The starting design is a 73-residue minibinder directed at a ChW repeat-containing protein from Nostoc. All structures and binding changes reported here are computational predictions, not experimental observations.

Target sequence: MSMKIPRRGFFIKGGLALTGLALPNLVQKAYAQRILEYPEAEPSQKAVIEYTAHLQDLGDTNFIKQPLVCGTTGQSRRLEGFLIRLAPGSQNVGLRYFAHIQNQGDTGWKFLNQYCGTKGQSLRLEGFAIELTGLSILNYDVYYSAHLQGTGDTPWYRNGEFCGTRGQSRRVEAISIFIADKI

Starting binder sequence: MKNLSKEFLEELENLKKDMIMDVEMAKDLGIDPRLGFELVKKQFASQPHIKKNPEEFDEFYKEQKERLLKENQ

Two binder helices lie against the target. On helix 1, D18, D22 and E24 hydrogen-bond to target T133, the L135 backbone and N92, respectively, while M21, M25 and L29 cover target N92, V93 and the helical stretch from L135 to N139. Binder I31, in the connecting loop, also meets L135. On helix 2, L39 rests against target G134, F44 lies on target F111, and Q43 hydrogen-bonds to target R96 and the backbone of L132 and G134. Beyond this helix, Q47 reaches target W109 and F111.

## Design 1: position 22

The replacement is D to Y at position 22, where the aspartate contacts target G134 and L135 and hydrogen-bonds to the L135 backbone. The predicted verdict is a greatly impaired binder, so the starting design remains the incumbent, the best so far. The variant cannot be placed reliably on the target, possibly because an aromatic ring is too bulky this close to the target backbone.

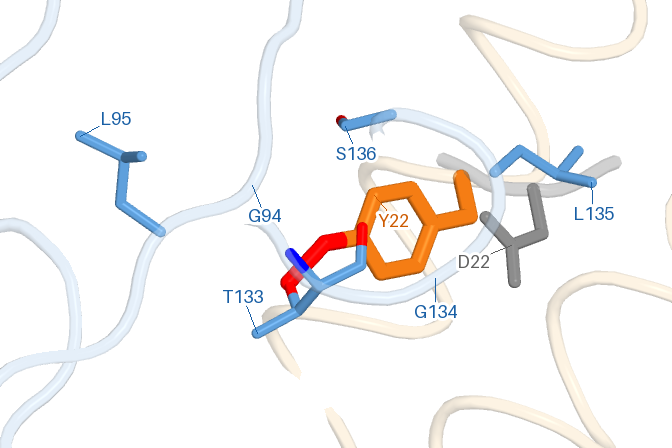
D to Y at binder position 22, with the old side chain gray, the new one orange, and target residues, including G134 and L135, blue. Only one of the repeated predictions is pictured each time, with dashes for its possible hydrogen bonds; only those that persist from model to model count as bonds in the text.

## Design 2: position 40

V to T at position 40 alters a valine that only grazes target G134. The modeled complex suggests looser binding than the incumbent's. Threonine keeps that marginal contact, while binder D22 loses its packing against G134. A hydroxyl in place of a methyl probably costs desolvation without gaining a partner.

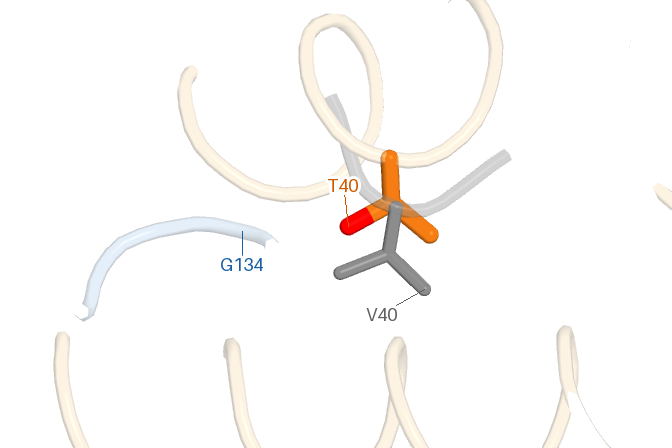
V to T at binder position 40, beside target G134.

## Design 3: position 14

N to D at position 14 changes a residue in faint contact with target F111 and Q114. This design is predicted to outperform the incumbent and takes its place. The aspartate forms a hydrogen bond to Q114, plausibly because a carboxylate is a stronger acceptor than an amide.

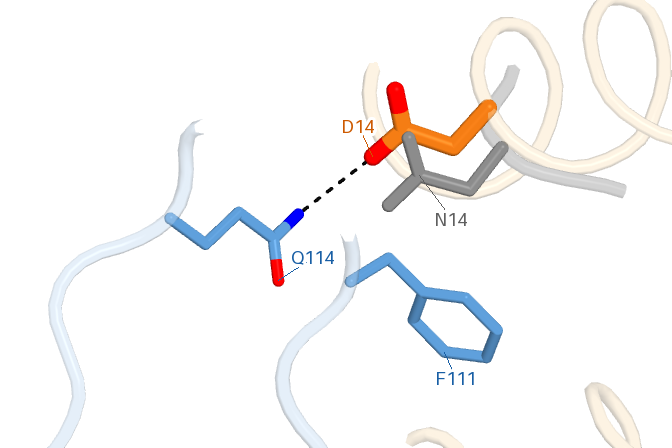
N to D at binder position 14, with target F111 and Q114.

## Design 4: position 14

D to E at position 14 lengthens the side chain bonded to target Q114. The computed verdict is an impaired binder, and D14 stays. Glutamate lies against target F111 but gives up the hydrogen bond. Since the charge is unchanged, placement of the carboxylate appears to be what matters.

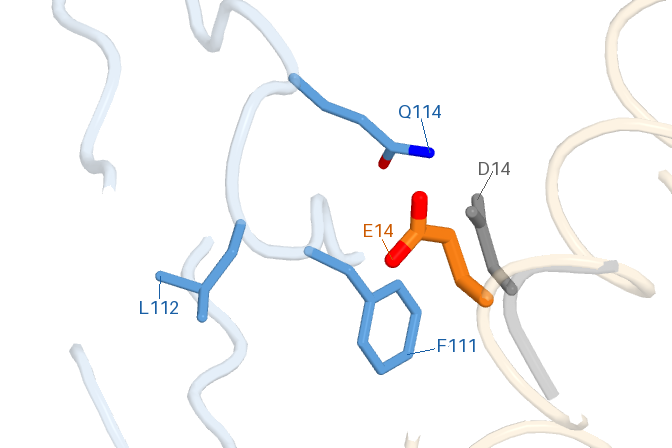
D to E at binder position 14, with target F111, L112 and Q114.

## Design 5: positions 18 and 25

D to T at position 18 comes with M to D at position 25. The original aspartate bonds to target T133, and the methionine covers target N92, L135 and S136. Modeling suggests much looser binding, and neither replacement is kept. T18 only brushes target F111 and T133, and D25 retains just L135. The lost hydrogen bond and a charge beside leucine could each contribute.

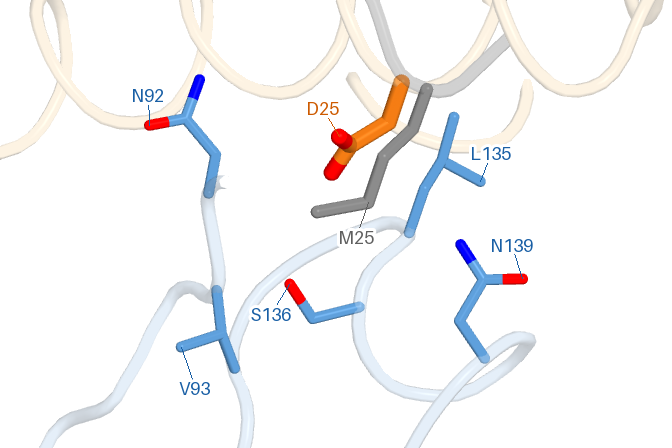
M to D at binder position 25, near target N92, L135 and S136.

## Design 6: position 18

D to E at position 18 extends the residue bonded to target T133. The variant outperforms the incumbent in the prediction and succeeds it, carrying D14 and E18. Glutamate keeps the bond and adds contact with target F111, probably through its extra methylene. Binder D14 also gains F111 as Q47 loses it, and binder L35 and L39 both reach target L138.

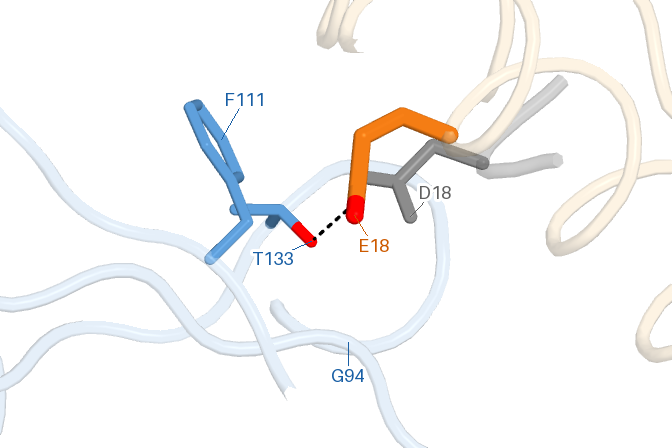
D to E at binder position 18, with target G94, F111 and T133.

## Design 7: position 39

L to S at position 39 removes a leucine seated against target G134 and L138. The predicted result is a severely impaired binder, so L39 stays. The binder shifts, serine merely skims target I137, and the contacts of binder D14 with F111 and binder L35 with L138 disappear. The leucine's nonpolar bulk seems to hold helix 2 in place.

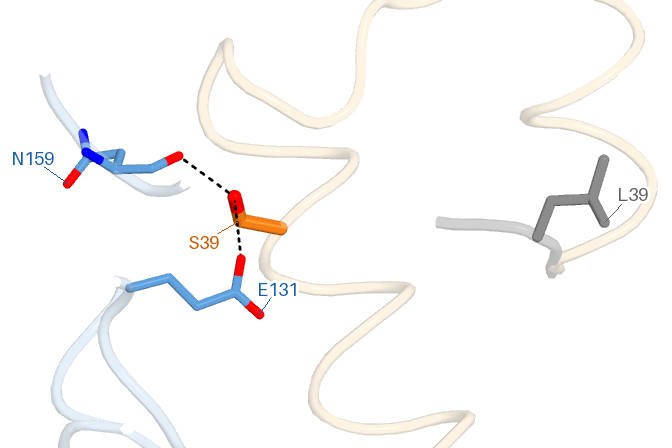
L to S at binder position 39, with the old binder overlaid on the new pose and target E131 and N159 drawn.

## Design 8: position 22

D to W at position 22 replaces the aspartate that touches target G134 and bonds to the L135 backbone. The model suggests far weaker binding, and the incumbent stands. No dependable pose emerges, so contacts cannot be assigned, but the parallel with tyrosine points to insufficient room for a large ring.

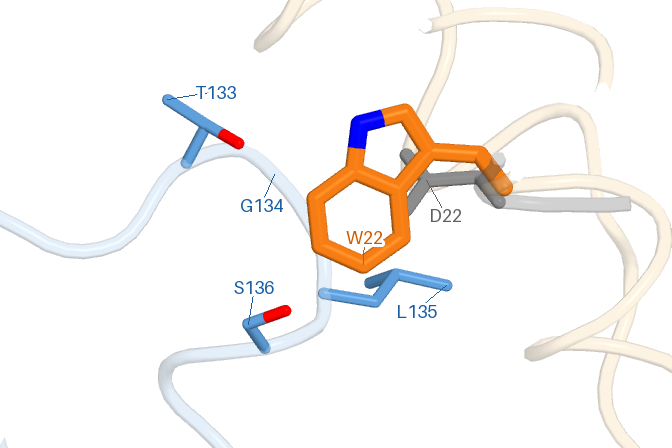
D to W at binder position 22, with target T133 through S136.

## Design 9: positions 18 and 24

This design pairs E to R at position 18 with E to D at position 24. E18 contacts target F111 and bonds to T133, while E24 bonds to target N92. The pair is predicted to underperform the incumbent by a wide margin and is dropped. R18 bonds to target T133 and S136 but leaves F111, and the shorter D24 hardly reaches N92. Binder D14 also loses F111, and L35 and L39 lose target L138. These losses may outweigh new contacts, including those at binder L29 and Q47, though neither replacement can be blamed alone.

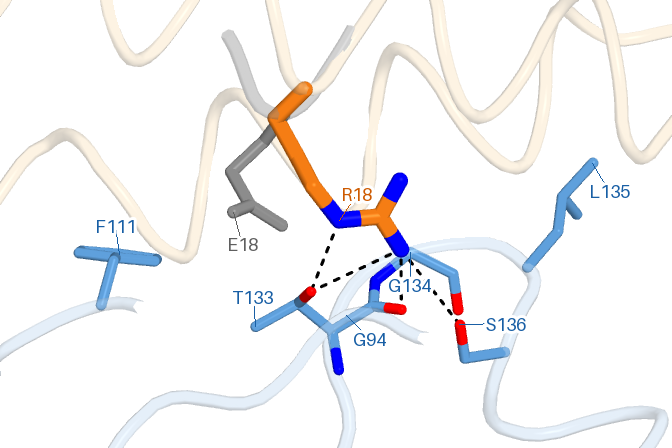
E to R at binder position 18, near target F111, T133 and S136.

## Design 10: position 22

D to T at position 22 again changes the aspartate lying against target G134 and L135. The computed verdict is a roughly equivalent binder, and the incumbent is retained. Threonine touches L135 without the backbone hydrogen bond. Binder Q47 gains a bond to target R96, while L35 and L39 lose target L138. The bond from position 22 thus appears dispensable, or at least readily offset.

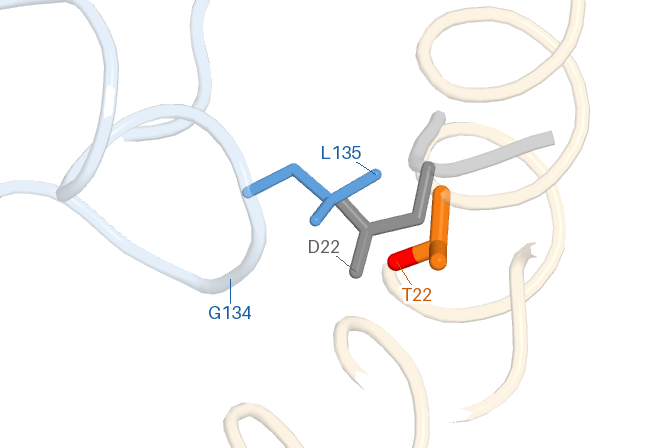
D to T at binder position 22, with target G134 and L135.

## Design 11: positions 22 and 47

D to S at position 22 accompanies Q to M at position 47. The aspartate engages target G134 and L135, and the glutamine rests on target W109. The modeled complex suggests essentially unchanged binding, and neither is carried forward. S22 scarcely meets L135, whereas M47 spans target W109 and F111. Binder M21 adds target G94, and L35 and L39 add L135. Extra nonpolar contact may balance the lost backbone bond.

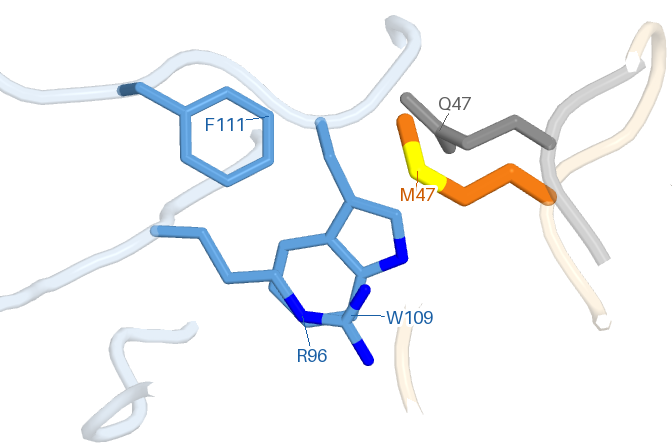
Q to M at binder position 47, with target R96, W109 and F111.

## Design 12: position 39

L to Q at position 39 puts an amide where leucine meets target G134 and L138. The design is predicted to fall far short of the incumbent, and its placement on the target is uncertain. Glutamine is near leucine in size yet fares poorly like serine, which suggests a need for hydrophobic character.

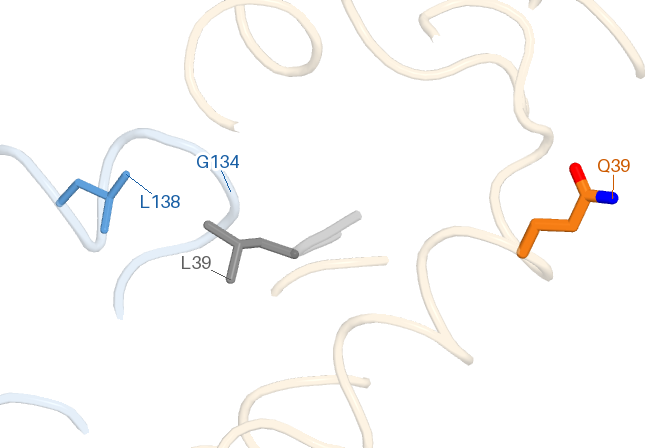
L to Q at binder position 39, with the variant overlaid on the earlier pose beside target G134 and L138.

## Design 13: positions 22 and 40

D to Q at position 22 is combined with V to L at position 40. The aspartate contacts target G134 and L135, and the valine only grazes G134. The predicted verdict is an improved binder, which becomes the incumbent. Q22 preserves the G134 contact and the L135 backbone bond, while L40 settles against target T133 and G134. Binder M21, L35 and Q47 gain contacts with target G94, L135 and R96, respectively. Leucine may fill space that valine leaves open, but the credit belongs to the pair.

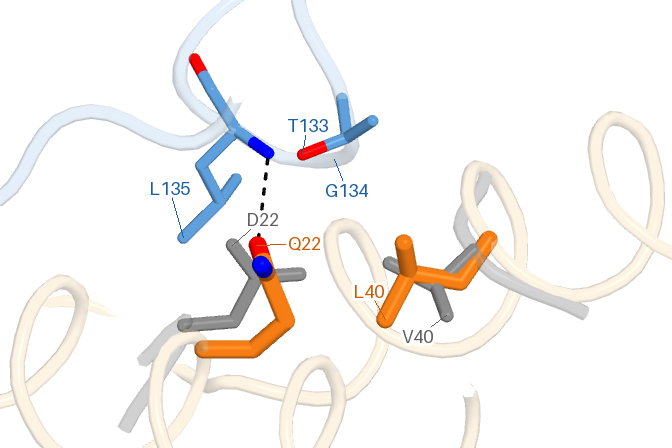
D to Q at binder position 22 and V to L at position 40, with target T133, G134 and L135.

## Design 14: position 35

L to I at position 35 moves the branch point of a side chain touching target L135 and L138. Modeling suggests no appreciable change in binding, and L35 is kept. Isoleucine holds L135 but not L138, so the latter contact seems to contribute little from this position.

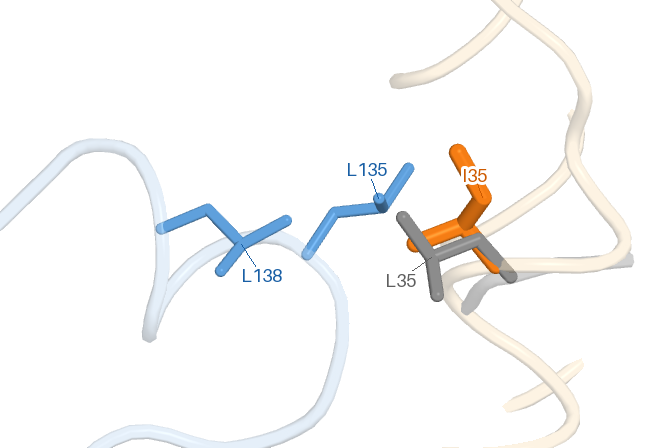
L to I at binder position 35, with target L135 and L138.

## Design 15: position 31

I to V at position 31 shortens the loop residue resting on target L135. The variant is predicted to roughly match the incumbent, which stays. Valine makes only a glancing contact with L135, perhaps tolerated because binder M25 and L35 also cover that leucine.

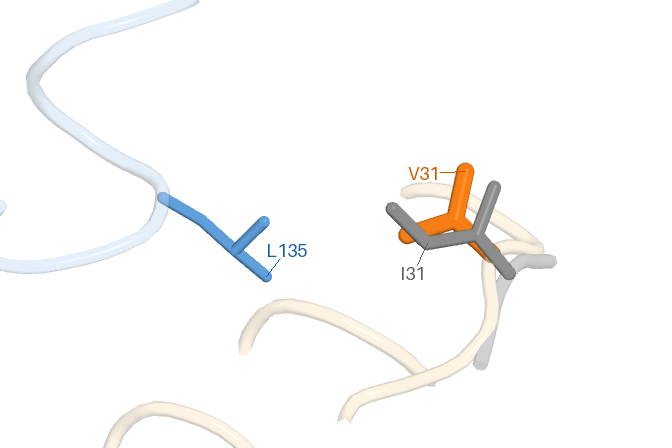
I to V at binder position 31, beside target L135.

## Design 16: position 40

L to Q at position 40 replaces the leucine lying against target T133 and G134. The computed verdict is an impaired binder, so L40 remains. Glutamine keeps G134 but loses T133. As with threonine, a polar group appears ill suited to this site.

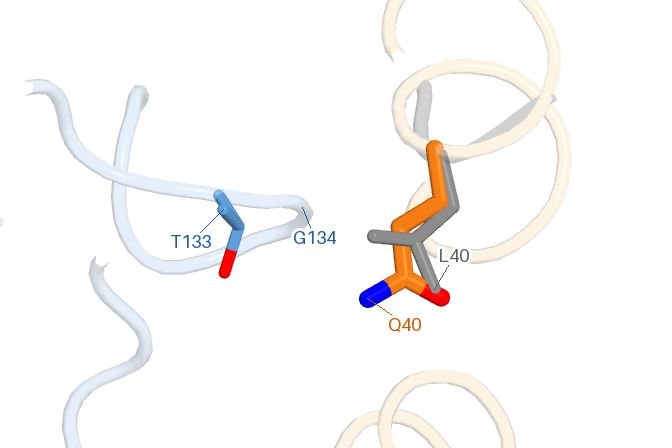
L to Q at binder position 40, with target T133 and G134.

## The best design and the target's preferences

Design 13 ranks highest and is predicted to bind far better than the start, with a confidently modeled interface. It carries N to D at position 14, D to E at position 18, D to Q at position 22 and V to L at position 40.

Final binder sequence: MKNLSKEFLEELEDLKKEMIMQVEMAKDLGIDPRLGFELLKKQFASQPHIKKNPEEFDEFYKEQKERLLKENQ

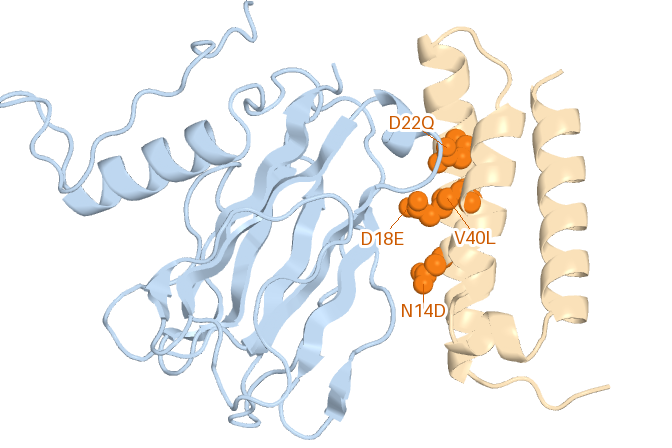
The final complex, with the target pale blue, the binder pale orange, and side chains that differ from the start as orange spheres.

The predictions favor a binder that covers the target's T133 to L138 stretch with aliphatic side chains, notably leucines at binder positions 39 and 40. Polar replacements are unfavorable at both, severely so at 39. Nearby, they favor acidic hydrogen-bond partners of suitable length: aspartate at 14 for target Q114, and glutamate at 18 for target T133 and F111. Position 22 accepts small or flexible polar residues, with glutamine in the best design, but large aromatics should be avoided.

Binder M21, Q43 and F44 also carry the modeled interface, though they are never varied. E24 and M25 are best retained, with the caveat that each is replaced only as part of an unfavorable pair. Positions 31 and 35 tolerate conservative aliphatic replacements, and 47 accepts methionine, at least alongside serine at 22.